# An antibody Fv against a DUF4430 domain

The starting design is an antibody Fv modelled against a DUF4430 domain-containing protein from a Hadesarchaea archaeon, with both chains resting on the target's loops and strands.

Target sequence: MIVAIAAAAAYQLGYTFGATEQIAGSVSICIIDIGTEENTVLKDENVKISEKTSVFKMLQRIADVEYQEYPGVGVYVTSIDNKAATESKWWIYQVNGVYPNVAADKYIVTDGDNIVWKYTSEWPTF

Starting design: VH: QVQLVQSGAEVKKPGSSVKVSCKASGYNFAKYYLNWVRQAPGQGLEWMGRVLAYYGITDYAEKFKKRVTITADKSTSTAYMELSSLRSEDTAVYYCARLFDVKTGKGYWGQGTLVTVSS VL: EIVLTQSPDFQSVTPKEKVTITCSANSAVDEMYWYQQKPDQSPKLWVHGTSNLVSGVPSRFSGSGSGTDFTLTINSLEAEDAATYYCHHDRIPTATFGGGTKVEIK

Modelled complex:
């Protein structure tokens, strides 16, 4: 009974508190194969967000994603739509033109973020 | 000119451990995978694992997973491979390598480190 | 882990004849690499990206294949081609080598 009442009260207050944790908006996600002469856009989506979520979870909403979990690091994306990472070509992501120093599951998106996943043979320079 | 220079040959007793070093120069060490490959006398190549120091991640071959530890020190551009619980069948030449560099179209190998395990 | 199975383990071949080496993966890979190794030497990358010869590799070599089945071919065997050849894949998270194919001059 006390747990049920506390849950109901938290649900009511969640309308005011949950608003600070709810994210209403959208992000753009572009998936690009980086070529030597030209780049190929594989997907380009606008995706609505309604709750706190990561770059990784947003990718999973629009693509078939394989990944490895590395303790202390996070998720390393190893395949997007059957395009697999190797030592010579791999997946990296940008948010708003910047390469984050965190794994995709650690990056929390905000309204208006522009996310680009690149299948590339070159590391970005900092 | 990419170079991979390994530590010298070692003679070890069964049950001990060996730690082989690989010092890299001529490229951004942390940003590319460095592999460990061994070859026992008269035998084929065996991939043991690799490290990508930039993210601090390692991958291991299933055969070696429980006995091998691969590490990297970004400040010295040096990778290490430690193999524990040595047995006579671990006698081999151990290589560090960048197996393929897409920019140059080449692979780069260390000179190899002979580890002999005998009683 | 992706296991690579090379066939045959060993070939003794008359000079000028064709050598065919196969590499089968137990799961699809995007591309195959081939290494040549002569006795008492470190391996040398010979083919990358399934079919791209490393600079200096003679044009009598060719690589082909896709999915799970890959081939290295020597169209007309020369004495200097006697070596052991290994296939290799680098698909994350692990890499492996095939068991090797020793090619000898008959």
């Amino acid at each position: 009974m006390i747990v049920a009442i506390a849950a109901a009260a938290a649900y009511q207050l969640g309308y005011t508190f949950g608003a600070t944790e709810q994210i209403a908006g959208s992000v753009s996600i572009c998936i690009i194969d980086i070529g030597t002469e030209e780049n190929t856009v594989l997907k380009d989506e606008n995706v609505k967000i309604s709750e706190k979520t990561s770059v990784f979870k947003m990718l999973q909403r629009i693509a078939d994603v394989e990944y490895q979990e590395y303790p202390g690091v996070g998720v390393y994306v190893t395949s997007i739509d059957n395009k697999a990472a190797t030592e010579s070509k791999w997946w990296i992501y940008q948010v708003n033109g910047v390469y984050p120093n965190v794994a995709a599951d650690k990056y929390i998106v905000t309204d208006g973020d522009n996310i680009v996943w690149k299948y590339t043979s070159e590391w970005p320079t900092f | 000119q990419v170079q991979l220079v390994q530590s010298g040959a070692e003679v070890k007793k069964p049950g001990s451990s060996v730690k082989v070093s690989c010092k890299a120069s001529g490229y951004n060490f942390a940003k590319y995978y460095l592999n460990w490959v061994r070859q026992a006398p008269g035998q084929g190549l065996e991939w043991m694992g690799r490290v990508l120091a930039y993210y601090g991640i390692t991958d291991y071959a299933e055969k070696f997973k429980k006995r091998v530890t691969i590490t990297a020190d970004k400040s010295t551009s040096t990778a290490y491979m430690e193999l524990s619980s040595l047995r006579s069948e671990d006698t081999a030449v151990y290589y560090c390598a960048r197996l393929f560099d897409v920019k140059t179209g080449k692979g780069y190998w260390g000179q190899g480190t002979l580890v002999t395990v005998s009683s | 882990e992706i296991v690579l199975t090379q066939s045959p383990d060993f070939q003794s071949v008359t000079p000028k004849e064709k050598v065919t080496i196969t590499c089968s993966a137990n799961s699809a890979v995007d591309e195959m690499y081939w290494y040549q190794q002569k006795p008492d030497q470190s391996p040398k990358l010979w083919v990358h990206g399934t079919s791209n010869l490393v600079s200096g590799v003679p044009s009598r070599f060719s690589g082909s294949g896709s999915g799970t089945d890959f081939t290295l071919t020597i169209n007309s065997l020369e004495a200097e081609d006697a070596a052991t050849y290994y296939c290799h894949h680098d698909r994350i998270p692990t890499a492996t080598f095939g068991g090797g194919t020793k090619v000898e001059i008959k």

All structures and binding effects described here are computed, not measured. Residues are numbered sequentially along each chain, without an antibody numbering scheme.

Heavy-chain Lys31, Tyr32, Leu52, Tyr54 and Tyr55 gather around target Trp123. Target Glu87 meets heavy-chain Tyr33, Asn35 and Arg50, along with light-chain Asp90. Heavy-chain Ile57 and Asp59 reach target Tyr70, while light-chain Ile92 and Pro93 cover target Gln68, Tyr76 and Thr78.

## Around target Trp123 and Ser88

The first variant combines heavy-chain p.Lys31Asn + p.Lys103Arg with light-chain p.Asp90Ser. Lys31 lies against target Trp123 and hydrogen-bonds to it through its backbone, Lys103 has no stable partner, and Asp90 grips the backbone of target Glu87. Compared with the starting design, these swaps produce looser predicted binding.

Asn31 still holds target Trp123 and Arg103 gains a salt bridge to target Glu122, but Ser90 only grazes the target. Losing its hydrogen bonds may matter, although no single swap can be blamed.

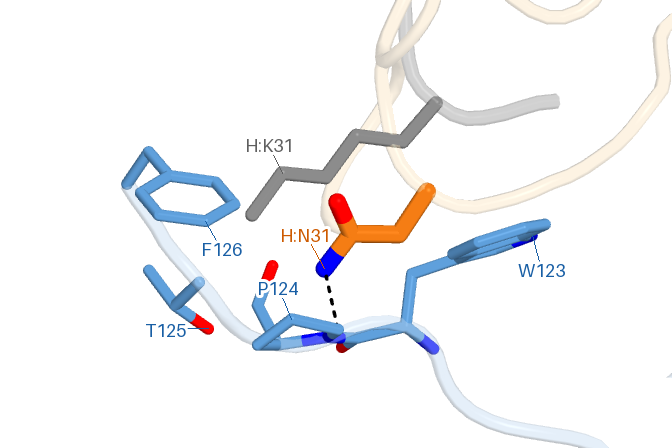
Heavy-chain p.Lys31Asn near target Trp123 and Pro124, with the old side chain gray, the new one orange and target residues blue. Throughout, dashed lines are the polar contacts of just the one model drawn; only those that persist from model to model count as bonds in the text.

Light-chain p.Glu31Asp shortens an acid that just brushes target Ser88. Set against the starting design, this variant is predicted to be a roughly equivalent binder, and it is not kept. Asp31 makes no lasting contact, suggesting that the original touch contributes little.

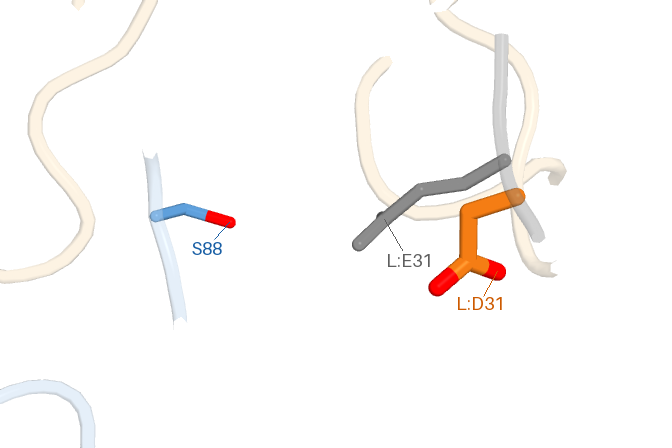
Light-chain p.Glu31Asp beside target Ser88.

Heavy-chain p.Tyr54Thr replaces a ring that rests on target Trp123 and Phe126. The change decreases predicted affinity, so the starting design stands. Threonine holds neither partner, probably because it is too short to reach them.

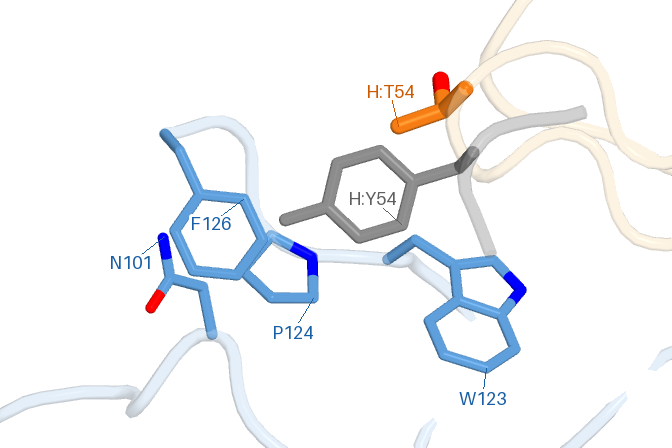
Heavy-chain p.Tyr54Thr with target Asn101, Trp123 and Phe126.

## The strand bearing target Tyr70

Heavy-chain p.Asp59Arg reverses the charge of a residue that hydrogen-bonds to target Tyr70. It greatly weakens modelled binding and is dropped. The complex can no longer be placed reliably, so new contacts are unknown. Plausibly, a long cation cannot stand in for a compact acceptor beside the tyrosine hydroxyl.

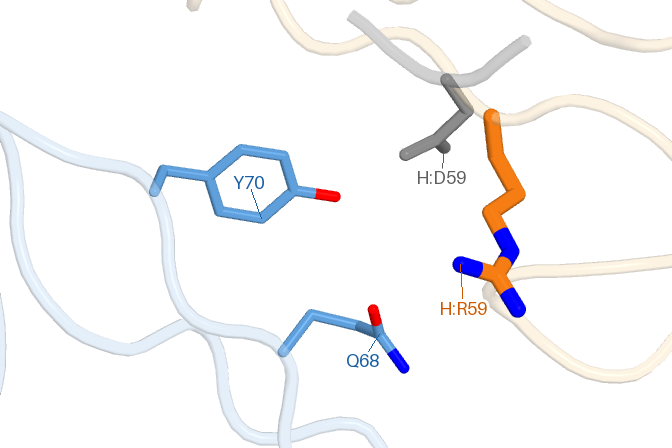
Heavy-chain p.Asp59Arg with target Gln68 and Tyr70.

## Where both chains meet target Glu87

Light-chain p.Asp90Glu lengthens the acid that touches target Thr86 and Glu87 and bonds to the latter's backbone. The predicted consequence for complex formation is a gain, making this the best design so far.

Glu90 keeps the packing and a hydrogen bond to that backbone, although the backbone-to-backbone bond goes. The like charges remain close. Extra flexibility might ease their repulsion, but the contacts do not clearly explain the gain.

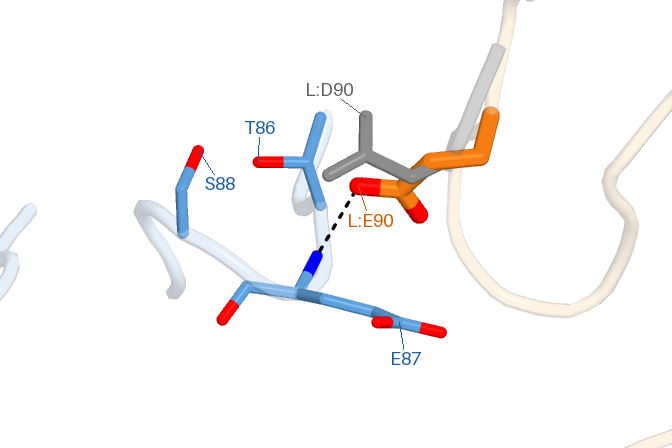
Light-chain p.Asp90Glu with target Thr86, Glu87 and Ser88.

Consider heavy-chain p.Tyr33Phe, which removes the hydroxyl from a ring lying against target Glu87. Relative to the best design so far, predicted affinity is raised, and the swap is carried forward.

Phe33 only skims target Tyr76, but the Fv shifts. Heavy-chain Tyr32 now meets target Trp90, heavy-chain Tyr54 bonds to the backbone of target Tyr99, and heavy-chain Arg50 stops pressing on target Glu87. The benefit probably comes from this reseating more than from the ring's own contact.

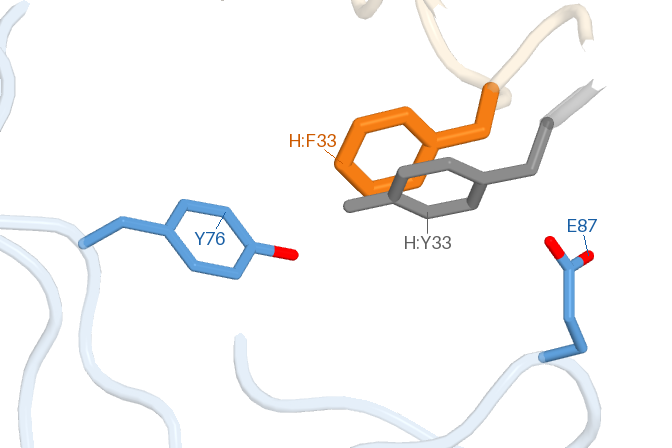
Heavy-chain p.Tyr33Phe with target Tyr76 and Glu87.

The next variant joins heavy-chain p.Leu99Val to light-chain p.Glu90Arg + p.Pro93Asn. Leu99 grazes target Glu87, Glu90 bonds to that residue's backbone, and Pro93 sits on target Gln68. Together the swaps produce much looser predicted binding, and none is kept.

Val99 contacts target Glu87 and Arg90 forms a salt bridge with it, while Asn93 scarcely reaches target Gln68 and Tyr70. Losing proline's packing and rigidity is one possible cause. A new salt bridge evidently does not guarantee a better design.

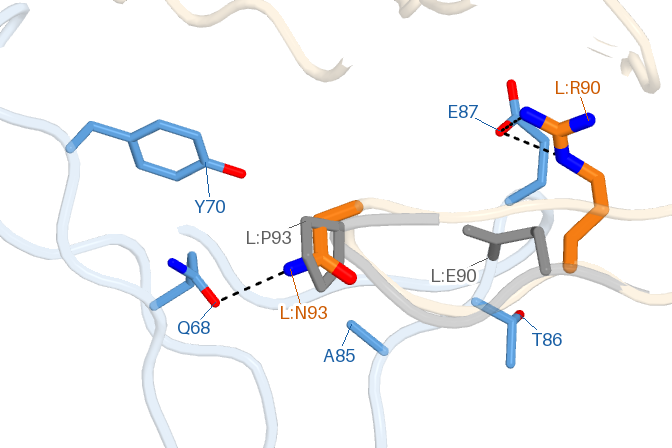
Light-chain p.Glu90Arg + p.Pro93Asn with target Gln68, Tyr70 and Glu87.

Another combination is heavy-chain p.Leu99Phe with light-chain p.Glu90Ser + p.Arg91Lys. Leu99 and Glu90 flank target Glu87 as before, and Arg91 has no regular partner. This variant is predicted to be a stronger binder, and all three swaps enter the best design so far.

Phe99 and Ser90 both lie against target Glu87, while Lys91 stays free. Fuller packing and removal of a neighbouring negative charge could each help, but their shares cannot be separated. Ser90 also appears in the weaker first variant, so serine alone is no assurance of a gain.

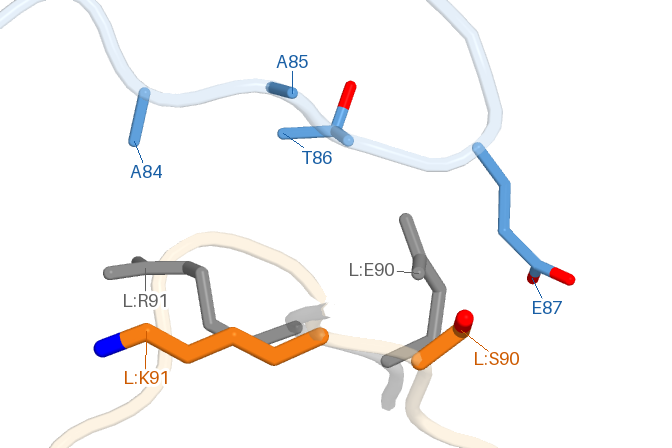
Light-chain p.Glu90Ser + p.Arg91Lys along target Ala84 to Glu87.

Heavy-chain p.Tyr54Ala + p.Phe99His comes next, with light-chain p.His88Tyr. Tyr54 bonds to target Tyr99 and covers target Pro100, Asn101 and Trp123. Phe99 touches target Glu87, to which His88 hydrogen-bonds. The combination sharply decreases computed affinity and is set aside.

His99 and Tyr88 both hydrogen-bond to target Glu87, but Ala54 loses all the ring's contacts. That loss is a likely contributor, given the earlier threonine result, though the other swaps may add to it.

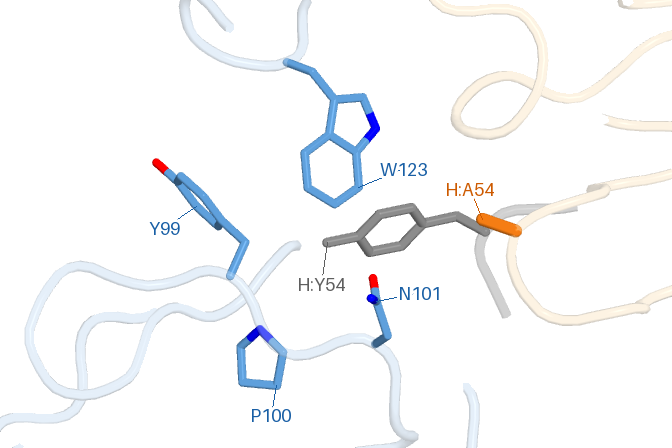
Heavy-chain p.Tyr54Ala with target Tyr99, Pro100, Asn101 and Trp123.

## The first and second heavy-chain loops

Heavy-chain p.Lys31Ser puts a small, neutral side chain where lysine rests on target Trp123. It weakens predicted binding and is not adopted. Serine keeps both the backbone hydrogen bond and the packing, so the contacts leave the result unexplained. Lysine's length or charge may matter.

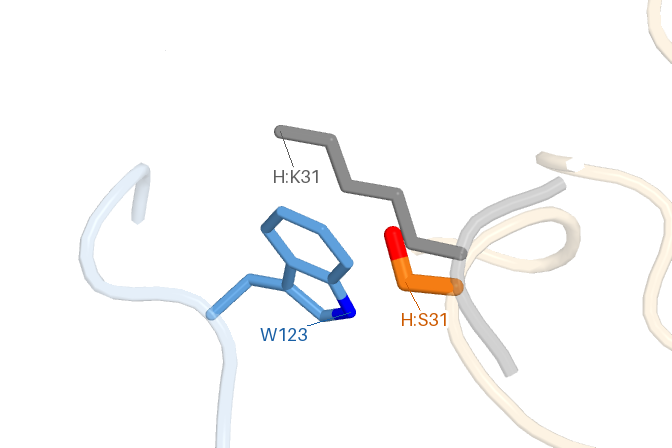
Heavy-chain p.Lys31Ser beside target Trp123.

Heavy-chain p.Ala53Ile enlarges a residue with no persistent target contact. The modelled consequence is a large loss of binding, so alanine stays. Isoleucine does not engage the target either, but neighbouring heavy-chain Tyr54 and Tyr55 lose target Pro100 and Val102, respectively. Its branched bulk may distort the loop that presents these rings.

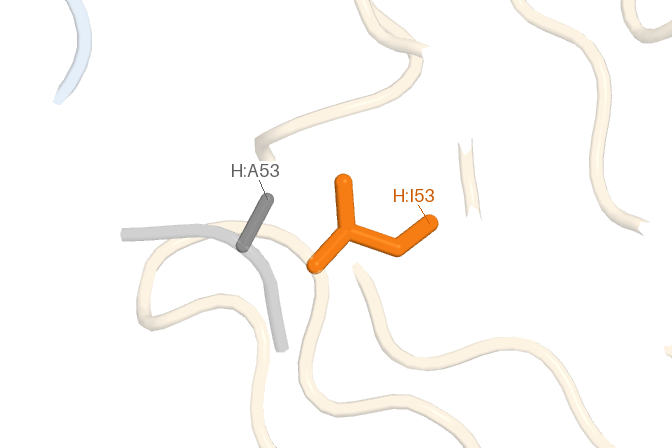
Heavy-chain p.Ala53Ile, with no target residue near enough to be drawn.

Now take heavy-chain p.Tyr54Phe, at the tyrosine that bonds to the backbone of target Tyr99. Predicted affinity is neither clearly raised nor lowered, and tyrosine is retained. Phenylalanine gives up the hydrogen bond but lies against target Tyr99, Pro100, Asn101 and Trp123. Read alongside threonine and alanine, this suggests that the ring matters more than its hydroxyl.

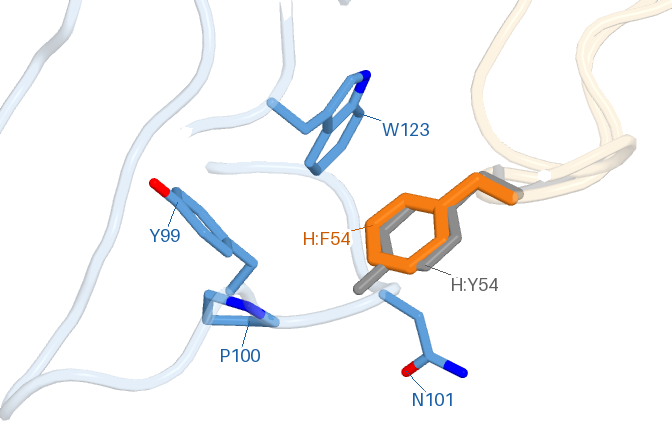
Heavy-chain p.Tyr54Phe with target Tyr99, Pro100, Asn101 and Trp123.

Heavy-chain p.Ile57Asp replaces a side chain nestled among target Tyr70, Val73 and Tyr76. Compared with the best design so far, it produces far looser predicted binding and is discarded. No dependable arrangement of the complex emerges. The likely difficulty is the cost of burying a charge on a hydrophobic patch.

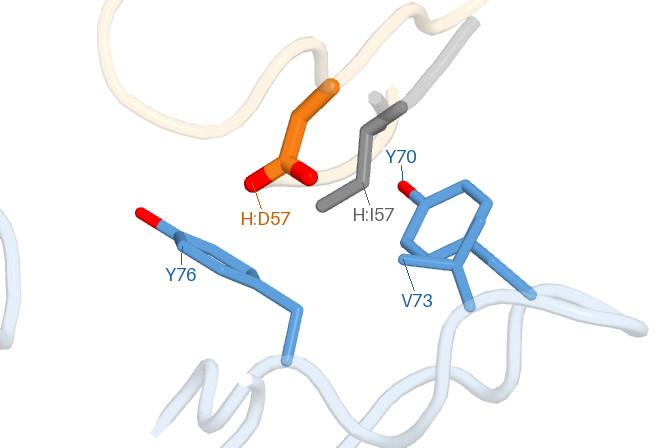
Heavy-chain p.Ile57Asp with target Tyr70, Val73 and Tyr76.

Heavy-chain p.Tyr32His + p.Tyr55Asp + p.Ile57Val alters that isoleucine and two rings. Tyr32 touches target Trp90 and Trp123, and Tyr55 touches target Tyr76, Asn101 and Val102. The variant is expected to be a much weaker binder and is not kept. Its placement is too uncertain for contacts to be read. All three swaps reduce hydrophobic surface, which may explain their joint effect.

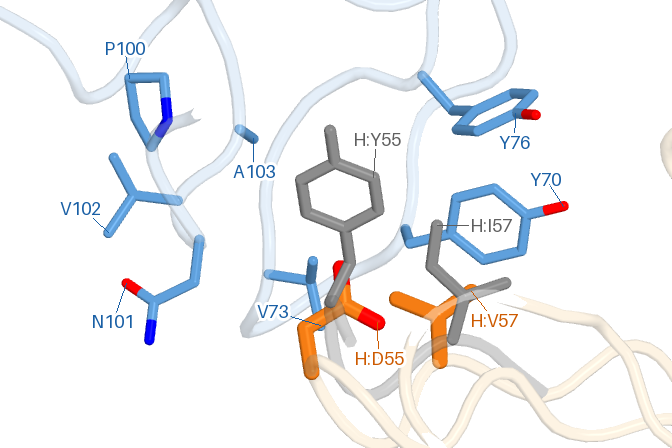
Heavy-chain p.Tyr55Asp + p.Ile57Val laid onto the earlier design's pose, with target Tyr70, Val73, Tyr76, Asn101 and Val102.

## The second light-chain loop and target Trp123

Light-chain p.Val54Ala trims a residue with no regular hold on the target. The change does not appreciably alter predicted affinity, and valine stays. Alanine also finds no partner, consistent with a position outside the interface.

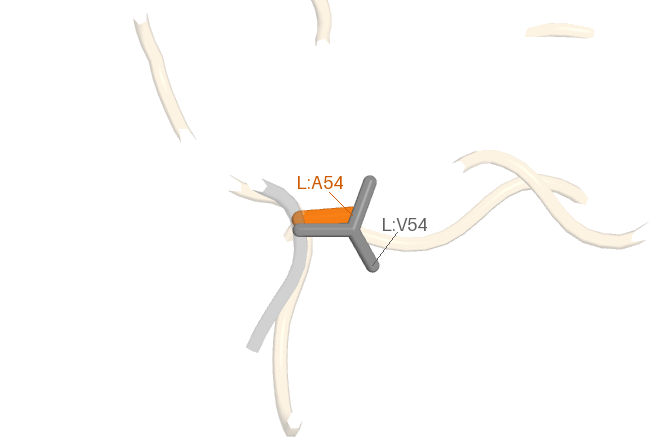
Light-chain p.Val54Ala, with no target residue near enough to be drawn.

Heavy-chain p.Lys31Phe places an aromatic ring where lysine touches and hydrogen-bonds to target Trp123. It weakens computed binding, so lysine remains. Phe31 still touches the tryptophan, but the backbone bond disappears and heavy-chain Tyr32 loses its own contact with that ring. Together with the serine result, this suggests that a long, flexible, charged side chain fits here better than a small or rigid one.

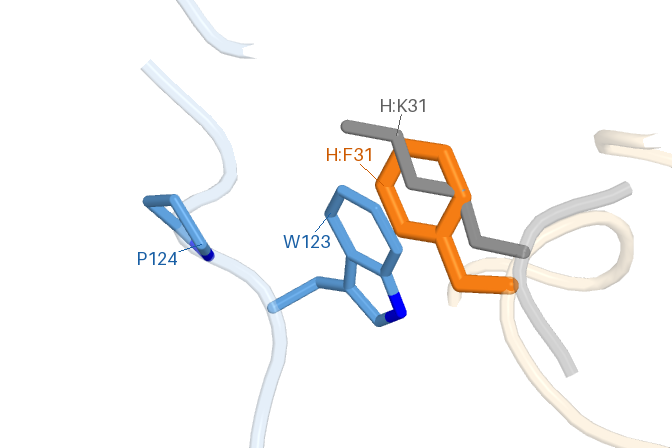
Heavy-chain p.Lys31Phe with target Trp123 and Pro124.

## The interface as a whole

The best design overall carries heavy-chain p.Tyr33Phe + p.Leu99Phe and light-chain p.Asp90Ser + p.Arg91Lys. It is predicted to bind far better than the starting design, and its interface is modelled with confidence.

Final design: VH: QVQLVQSGAEVKKPGSSVKVSCKASGYNFAKYFLNWVRQAPGQGLEWMGRVLAYYGITDYAEKFKKRVTITADKSTSTAYMELSSLRSEDTAVYYCARFFDVKTGKGYWGQGTLVTVSS VL: EIVLTQSPDFQSVTPKEKVTITCSANSAVDEMYWYQQKPDQSPKLWVHGTSNLVSGVPSRFSGSGSGTDFTLTINSLEAEDAATYYCHHSKIPTATFGGGTKVEIK

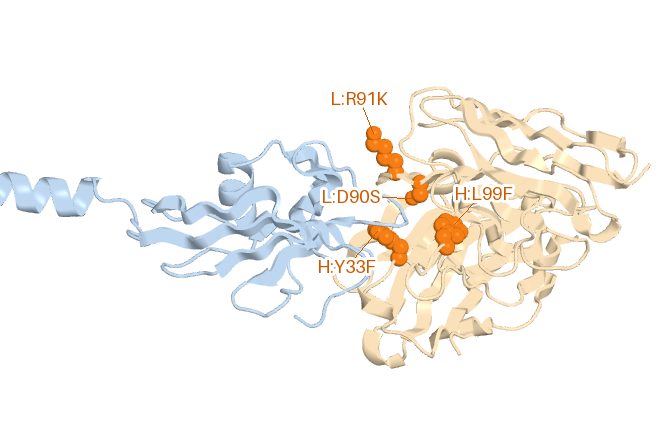
The whole final complex, with the target pale blue, the binder pale orange and side chains that differ from the start as orange spheres.

The predictions favor a largely aromatic and hydrophobic heavy-chain surface: Tyr32 on target Trp90 and Trp123, tyrosine or phenylalanine at 54 against target Pro100, Asn101 and Trp123, and Tyr55 and Ile57 around target Tyr76. On the same chain they favor lysine at 31, phenylalanine at 33, a small residue at 53, and aspartate at 59 to bond with target Tyr70.

Around target Glu87, the favored arrangement combines heavy-chain Phe99, neutral light-chain Ser90 and a hydrogen bond from light-chain His88, although the evidence comes from grouped swaps. Light-chain Ile92 and Pro93 add nonpolar packing at target Gln68.

In the heavy chain, the predictions argue against removing the ring at 54, adding branched bulk at 53, placing an acid at 57 or putting arginine at 59. They also caution against giving up established packing for an extra salt bridge or hydrogen bond.